# Mutating an antibody Fv against actinorhodin polyketide synthase

The target, from the Streptomyces actinorhodin polyketide synthase: MNEFSLDRLKQLLQECGEQDESVDIDLSGNIDDVAFDDLGIDSLALFNIFVMIEREYSVGLSYDVGIEAETPSQLVQVVGRAIAAAAHGKP

The starting Fv: VH: QVQLVQSGGEVKKPGASVKVSCKASGYTFTDGRISWVRQAPGQGLEWMGWIKPRRGRTNYEQKFQGRVTMTTDTSTGTAYMELRSLTSDDTAVYYCARDPGNFRNPEAARVLVVWGQGTTVTVSS VL: DIQLTQSPDSLAVSLGERATINCKSSQSLLHSNLELNLLAWYQQKPGQPPKLLIYWASSLASGVPDRFSGSGSGTDFTLTISSLQAEDVAVYYCQQIRSGRQTFGGGTKVDIK

The two are predicted to dock like this:
Amino acid sequence: MNEFSLDRLKQLLQECGEQDESVDIDLSGNIDDVAFDDLGIDSLALFNIFVMIEREYSVGLSYDVGIEAETPSQLVQVVGRAIAAAAHGKP
Amino acid sequence: QVQLVQSGGEVKKPGASVKVSCKASGYTFTDGRISWVRQAPGQGLEWMGWIKPRRGRTNYEQKFQGRVTMTTDTSTGTAYMELRSLTSDDTAVYYCARDPGNFRNPEAARVLVVWGQGTTVTVSS
Amino acid sequence: DIQLTQSPDSLAVSLGERATINCKSSQSLLHSNLELNLLAWYQQKPGQPPKLLIYWASSLASGVPDRFSGSGSGTDFTLTISSLQAEDVAVYYCQQIRSGRQTFGGGTKVDIK
């Protein structure tokens, strides 16, 4: 079972910035509790991150409901719960 | 209700500067971006740049780099665009427009959802 | 830099008939990972600021009548008004949202014939 880590999220954020010139990512320093908007991640970029995570971990992240995560640390927690739920047969 | 209310029209001489204000209300001002777009008489829309109020980051169209300064005052929820060294080619209606940047609403990302009423700037000798 | 070319520059269409507006991009507007075409359409009526009509090339913005539709992919896009109404007289602009520069097409004026 692959766990979703903050290190993996940082890799996805870097990949997102390479795909999209509109994404002005600032990953310097400690980003764990910095809001995505303050990191240069707009809502389309965050949507892309959700899609990448859903594909990699075979989980469902509701866009409207799952956007309780405003920071990288919060997103790692939400995804971790979704992965755990999927492993126990929950949708 | 989200609103952008701009300052009144101005008449300027060549070489002068103009500073247009855009007062935002009805949302958290530090969320998203404010773009500035101008429209010369009988012409199309020309994007000038955007500013993110949260940290004051800007992205200017190359044509305006060096002549434009975009700023915000978060205490009043107001964005400003200053254009320097005016020529008659700068005669236009200047609009501010909100790009919400709200990750709860990706369909609104990078599109200009709410527009100010426009500010007419006339540059003549 | 991404350039957008709209055609025609102006169009006259009889009430109730179809109006078709084209927008061509110098570079693909397809977001490879999301598989979304990052193009928007705006309507600007005389004396008014622009109003958003379409995002992601084909998705209707809230409150926009369903006679408006968008289509196309990659570099070639179309805005269609299936049955022109009097209130649809306006200039229409496409906008690319693929890059941070948010550039617009030159506009297409739609009038009643």

The site combined acidic residues, among them Asp20, Asp37, Asp38 and Asp42, with a largely hydrophobic helical patch around Leu44, Phe47, Tyr63 and Ile67. Binder residues are marked VH or VL and numbered sequentially along each chain; unmarked residues belong to the target. All structures and binding changes were computed, and none was measured at the bench.

## Round 1: VH Phe106, VH Pro109 and VL Asp98

Phenylalanine went in place of VH Pro106, which packed against Ser43, Phe47 and Tyr63, and proline in place of VH Ala109, which touched Ser43 and Leu44. Aspartate replaced VL Arg98, which skirted residues 19–22. The Fv ended up a weaker predicted binder than the starting design, which remained the working design.

VH Pro109 kept Leu44, but the other two new residues made no stable contact. Proline may have constrained CDR-H3, or aspartate may have been repelled by Asp20 and Glu21.

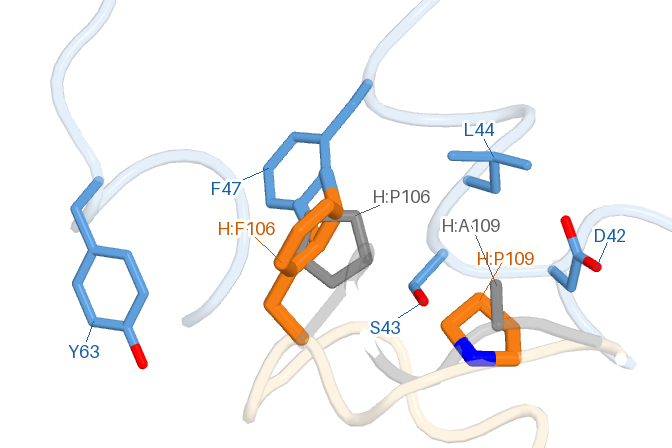
VH Pro109 and Phe106 near Ser43, Leu44 and Phe47, with old side chains gray, new ones orange and target residues blue. Only one of the repeated predictions is pictured each time, with dashes for its possible hydrogen bonds; the text goes by what most predictions agree on, which may be fewer bonds.

## Round 2: VH Asp102, Asp105 and Phe106

Aspartates were placed at VH Asn102, whose backbone hydrogen-bonded to Ser43, and VH Asn105, which grazed Ser43 and Tyr63. Phenylalanine again replaced VH Pro106. Predicted binding stayed about where it was, and nothing was kept.

The backbone bond survived, and VH Phe106 now covered the same three residues as proline, suggesting room for either ring.

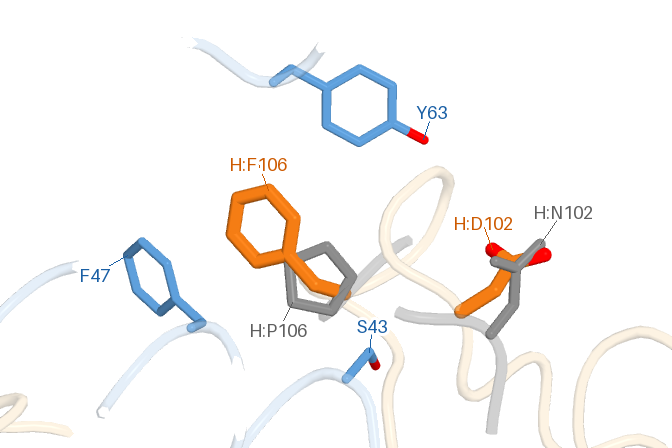
VH Phe106 and Asp102 with Ser43, Phe47 and Tyr63.

## Round 3: VH Lys57, VH Gln110 and VL Arg31

Glutamine went in place of VH Arg110, which formed salt bridges with Asp20 and Asp42 and packed against Ser22 and Leu44. Lysine replaced VH Arg57, at the fringe by Asp24, and arginine replaced VL His31, loosely near Gln19, Asp20 and Asn48. Modelled binding deteriorated sharply.

No reliable complex emerged. Neutral glutamine could not pair with two carboxylates as arginine had, a plausible but unisolated cause.

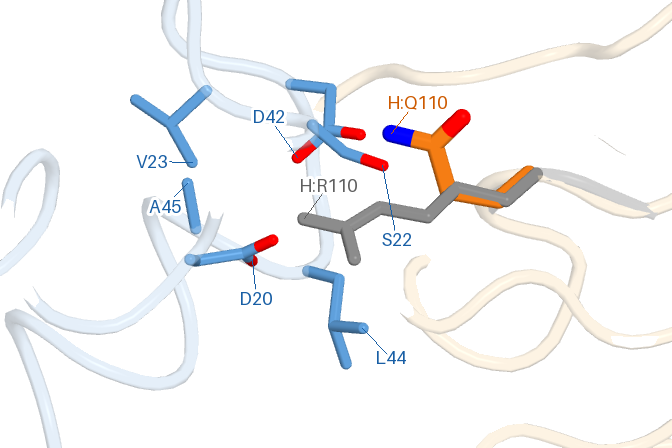
VH Gln110 overlaid on the earlier pose, near Asp20, Asp42 and Leu44.

## Round 4: VH Asn54, VH His110 and VL Gln33

Asparagine replaced VH Arg54, which bridged Asp37 and Asp38, and histidine replaced VH Arg110, the partner of Asp20 and Asp42. Glutamine went in place of VL Asn33, which hydrogen-bonded to Asn48 and Arg55. One would expect this variant to bind far more weakly than the working design.

Its placement was uncertain. Histidine, shorter and mostly uncharged, probably substituted poorly for arginine, although all three mutations disturbed polar contacts.

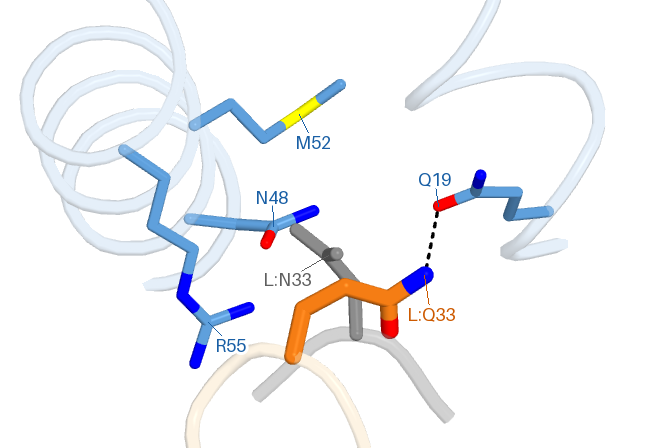
VL Gln33 with Gln19, Asn48 and Arg55.

## Round 5: VH Ser55, VH Phe106 and VL Val97

Serine replaced VH Arg55, which brushed Val34 and Asp38, and valine replaced VL Ile97, marginally touching Ser22. Phenylalanine went in place of VH Pro106 on the hydrophobic patch. On balance, predicted binding was unaffected and the working design stood.

VH Phe106 again reproduced proline's packing, and the two shortened side chains apparently had little to lose.

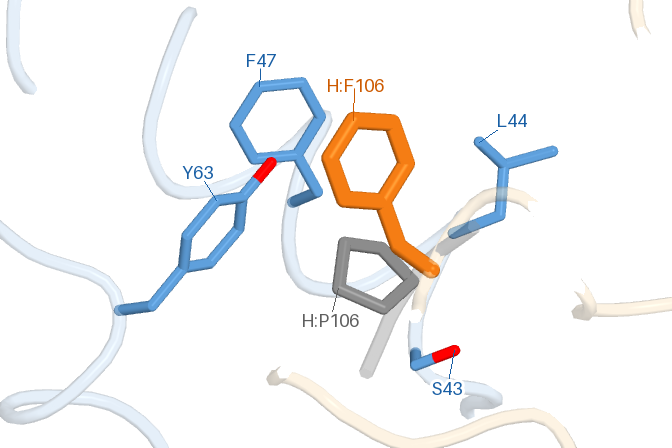
VH Phe106 against Ser43, Phe47 and Tyr63.

## Round 6: VH Asn103, VH Lys106 and VL Pro34

Asparagine went in place of VH Phe103, which rested on Leu46 and Ile67, and lysine in place of VH Pro106, beside Phe47 and Tyr63. Proline replaced VL Leu34, which contacted Leu44, Phe47, Asn48 and Val51. Next to the working design, the variant was predicted to bind much worse.

It could not be positioned with confidence, probably because so much nonpolar packing was altered at once.

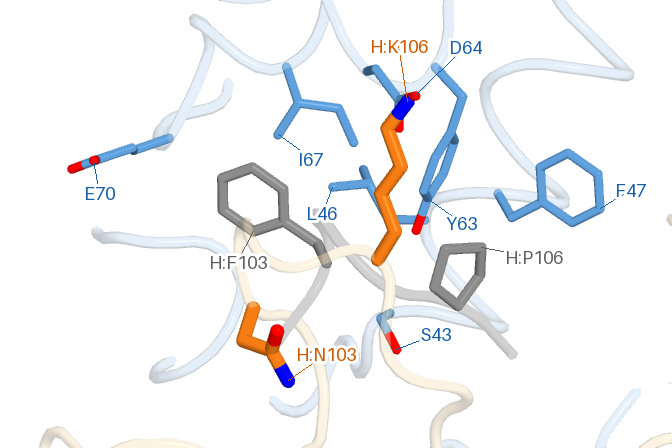
VH Asn103 and Lys106 overlaid on the earlier pose, near Phe47, Tyr63 and Ile67.

## Round 7: VH Arg103, VL Ile36 and VL Arg100

Arginine went in place of VH Phe103, which lay on Leu46 and Ile67 and bonded to Tyr63 through its backbone. Isoleucine replaced VL Leu36, at the edge of Leu44 and Phe47, and arginine replaced VL Gly100, close to Glu21 and Ser22. With these mutations the Fv became a stronger predicted binder and the new working design.

VH Arg103 retained Tyr63 and Ile67 while adding hydrogen bonds to the backbones of Ile67 and Ala69. VL Arg100 packed against Ser22 and formed a salt bridge with Asp24, whereas VL Ile36 stayed peripheral. Either arginine could have explained the gain.

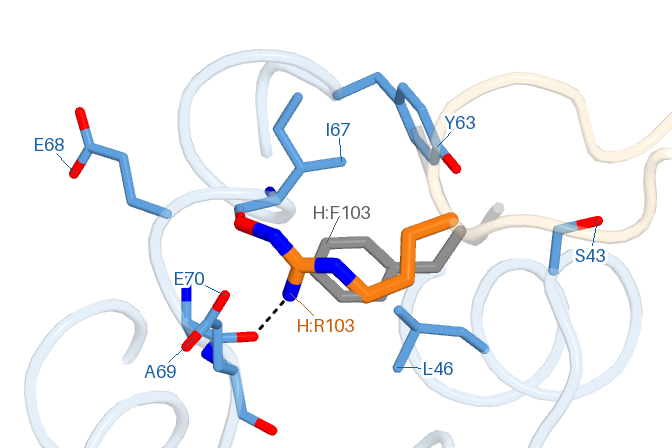
VH Arg103 with Tyr63, Ile67 and Ala69.

## Round 8: VH Asn54, Val55 and Asn101

Asparagine replaced VH Arg54, paired with Asp37 and Asp38, and valine replaced VH Arg55, by now paired with Asp38. Asparagine also went in place of VH Gly101, which grazed Ser43. Predicted binding stayed essentially level, and the mutations were dropped.

VH Val55 scarcely reached Asp38, but VH Asn54 hydrogen-bonded to it, and VH Asn101 bonded to Asp37 and the Ser43 backbone. Neutral donors seemingly compensated for the lost salt bridges.

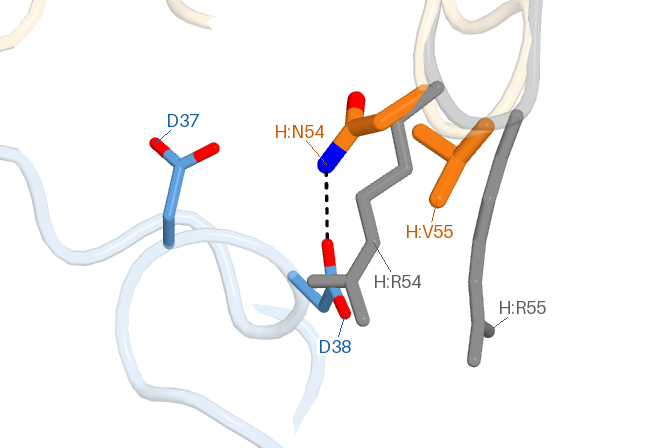
VH Asn54 and Val55 by Asp37 and Asp38, with the earlier binder overlaid on the new pose.

## Round 9: VH Arg52 and Asp102

Arginine went in place of VH Lys52, which engaged both the carboxylate and backbone of Asp37, and aspartate in place of VH Asn102, backbone-bonded to Ser43. Modelled binding held steady, leaving the working design unchanged.

Both positions kept their contacts, as might be expected when one mutation preserved charge and the other residue bound through its main chain.

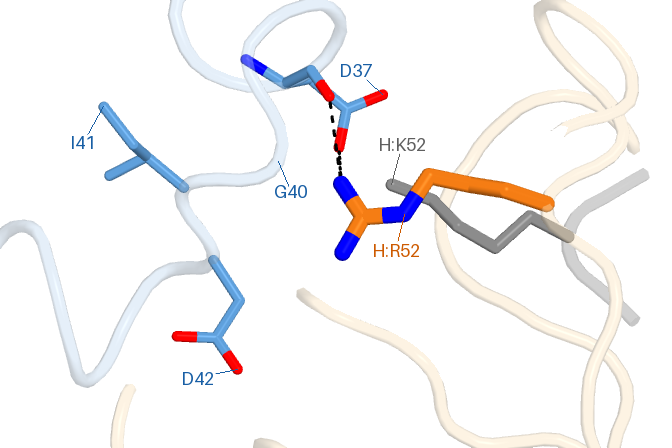
VH Arg52 near Asp37 and Asp42.

## Round 10: VH Ile55, VH Asp110 and VL Lys98

Isoleucine replaced VH Arg55, the partner of Asp38, and aspartate replaced VH Arg110, between Asp20 and Asp42. Lysine went in place of VL Arg98, which now paired with Glu21 and hydrogen-bonded to Ser22. The variant would be expected to bind far more weakly.

No dependable binding mode was found. Placing a carboxylate between two others was the likeliest liability.

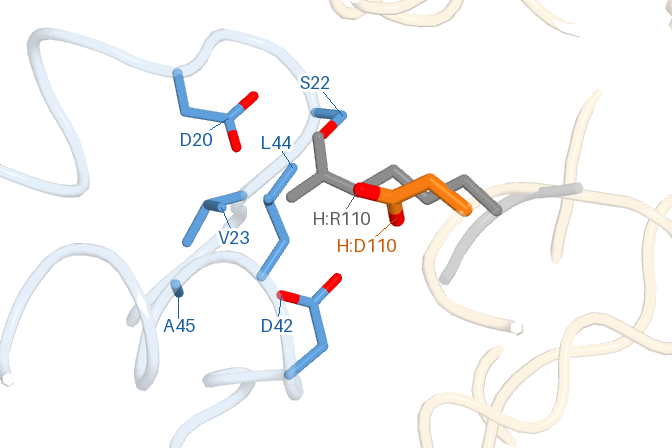
VH Asp110 with Asp20, Asp42 and Leu44.

## Round 11: VH Asn52, VH Asn55 and VL Trp102

Asparagines replaced VH Lys52 and VH Arg55, the salt-bridge partners of Asp37 and Asp38 respectively. Tryptophan went in place of VL Gln102, which had no lasting contact. The net result was improved predicted binding, and all three were carried forward.

VH Asn52 hydrogen-bonded to Asp37, VH Asn55 to Asp38 and the Asp37 backbone, and VL Trp102 to Ser22. VH Arg33 gained a salt bridge with Asp42, while VH Asn102 and VH Arg104 lost contacts. Compact amides may have let CDR-H2 seat better, though no mutation was tested alone.

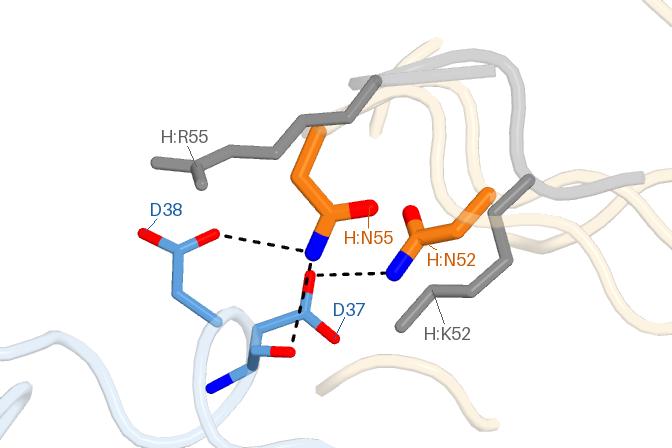
VH Asn52 and Asn55 beside Asp37 and Asp38.

## Round 12: VH Gly103, Phe106 and Gly110

Glycines replaced VH Arg103, which contacted Tyr63, Ile67 and Glu70, and VH Arg110, which bridged Asp20 and Asp42. Phenylalanine went in place of VH Pro106, against Ser43, Phe47 and Tyr63. Relative to the working design, computed binding was much worse.

VH Gly110 lost its hold on the target, VH Gly103 made only a backbone bond to Ser43, and VH Phe106 missed Tyr63. Since phenylalanine had been tolerated before, the missing arginines were the stronger suspects.

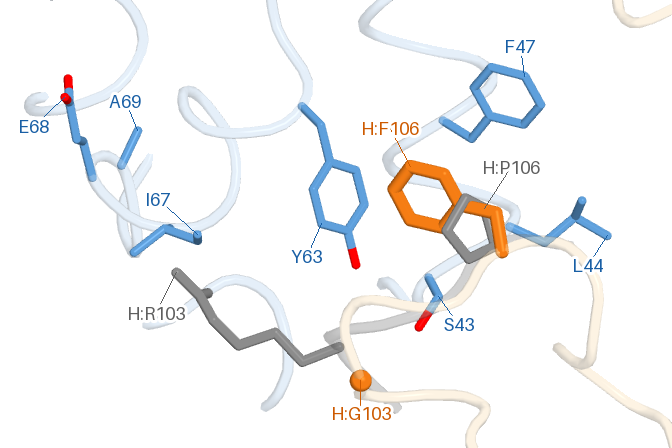
VH Phe106 and Gly103 near Ser43, Phe47, Tyr63 and Ile67.

## Round 13: VL Ser33 and Pro99

Serine went in place of VL Asn33, which packed against Gln19 and Asn48 and hydrogen-bonded to Asn48 and Arg55. Proline replaced VL Ser99, backbone-bonded to Ser22. The Fv emerged a far weaker predicted binder.

VL Pro99 kept its bond. VL Ser33 still bonded to Asn48 and, through its backbone, to Arg55, but lost its packing and its side-chain bond to Arg55. VH Asn52 and VH Asn55 also lost their hydrogen bonds, suggesting a shift across the interface.

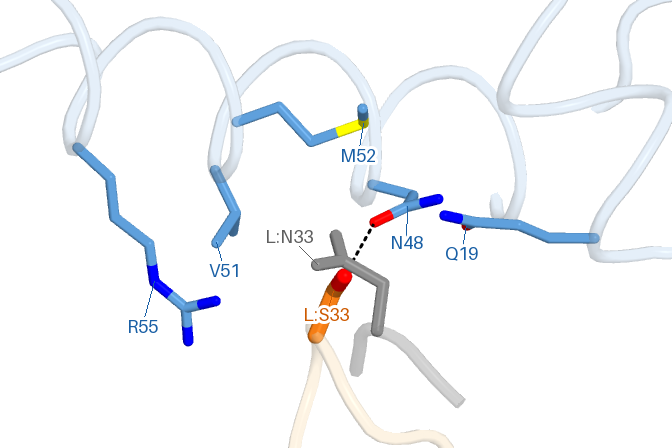
VL Ser33 with Gln19, Asn48 and Arg55.

## Round 14: VH Ile57 and Asp105

Isoleucine went in place of VH Arg57, which hovered near Asp24, Asp37, Asp38 and Gly40, and aspartate in place of VH Asn105, backbone-bonded to Ser43. Predicted binding got better, and this variant became the working design.

VH Ile57 packed against Asp38 and VH Asp105 kept the backbone bond, while two packing contacts elsewhere lapsed. A compact side chain may have fitted better than a loosely engaged arginine, but the contacts explained the gain only partly.

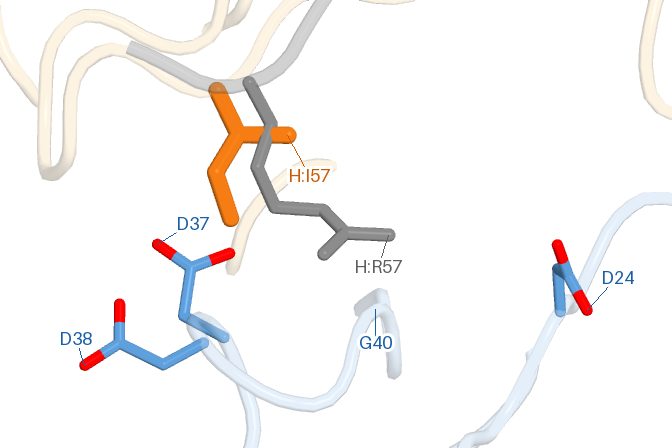
VH Ile57 near Asp24, Asp37 and Asp38.

## Round 15: VH Tyr54 and VL Tyr97

Tyrosines replaced VH Arg54, now bridging Asp37 and Glu70, and VL Ile97, at the margin by Ser22. Modelled binding held about steady, and neither was retained.

VH Tyr54 packed against Asp37 and VL Tyr97 remained marginal. As in round 8, the charge at VH 54 appeared dispensable.

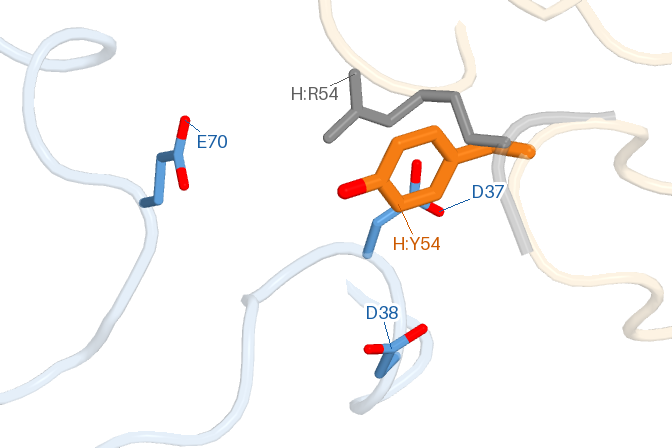
VH Tyr54 with Asp37, Asp38 and Glu70.

## Round 16: VH His54, Trp103 and Trp110

Histidine went in place of VH Arg54, paired with Asp37 and Glu70. Tryptophans replaced VH Arg103, which held Tyr63 and Ile67, and VH Arg110, which held Asp20, Asp42 and Leu44. One would expect much weaker binding than with the working design.

The variant had no credible docked position. Bulky indoles presumably could not reproduce the arginines' polar contacts.

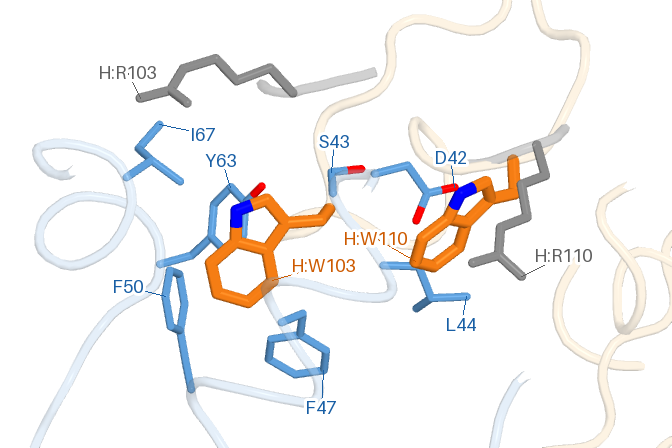
VH Trp103 and Trp110 overlaid on the earlier pose, near Asp42, Leu44, Tyr63 and Ile67.

## The resulting design and the target's preferences

The best design overall came from round 14: VH: QVQLVQSGGEVKKPGASVKVSCKASGYTFTDGRISWVRQAPGQGLEWMGWINPRNGITNYEQKFQGRVTMTTDTSTGTAYMELRSLTSDDTAVYYCARDPGNRRDPEAARVLVVWGQGTTVTVSS VL: DIQLTQSPDSLAVSLGERATINCKSSQSLLHSNLEINLLAWYQQKPGQPPKLLIYWASSLASGVPDRFSGSGSGTDFTLTISSLQAEDVAVYYCQQIRSRRWTFGGGTKVDIK

It carried VH Asn52, Asn55, Ile57, Arg103 and Asp105, together with VL Ile36, Arg100 and Trp102. Its interface was modelled with confidence, and its predicted binding far exceeded that of the starting Fv.

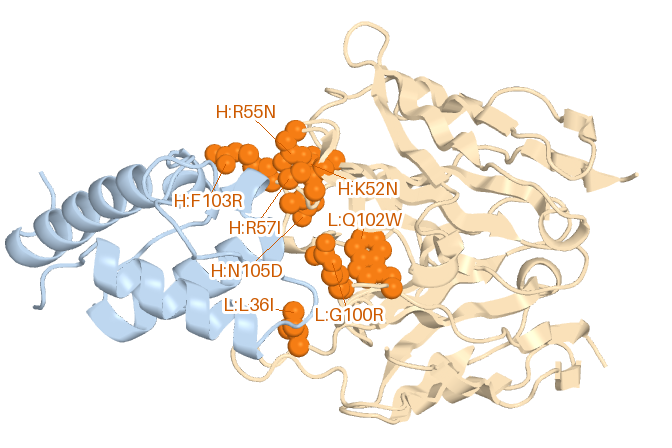
The final complex, with the target pale blue, the binder pale orange and mutated side chains as orange spheres.

The predictions favored arginines facing the acidic loops: VH Arg110 at Asp20 and Asp42, VH Arg33 at Asp42, VL Arg98 at Glu21 and VL Arg100 at Asp24. All five variants lacking VH Arg110 fared far worse, although each carried other mutations. Around Asp37 and Asp38, neutral donors at VH 52 and 55 and isoleucine at VH 57 served well, and VH 54 was permissive.

On the helices, the models favored nonpolar packing from VL Leu34, VL Leu38, VH Ala109 and VH Pro106, with phenylalanine sometimes tolerated at the last. They also favored VH Arg103, which both packed and hydrogen-bonded at Ile67, and VL Asn33, which reached Asn48 and Arg55. They argued against removing the charge at VH 110, placing acids opposite Asp20 and Glu21, resizing VL Asn33, or stripping several hydrophobic contacts together.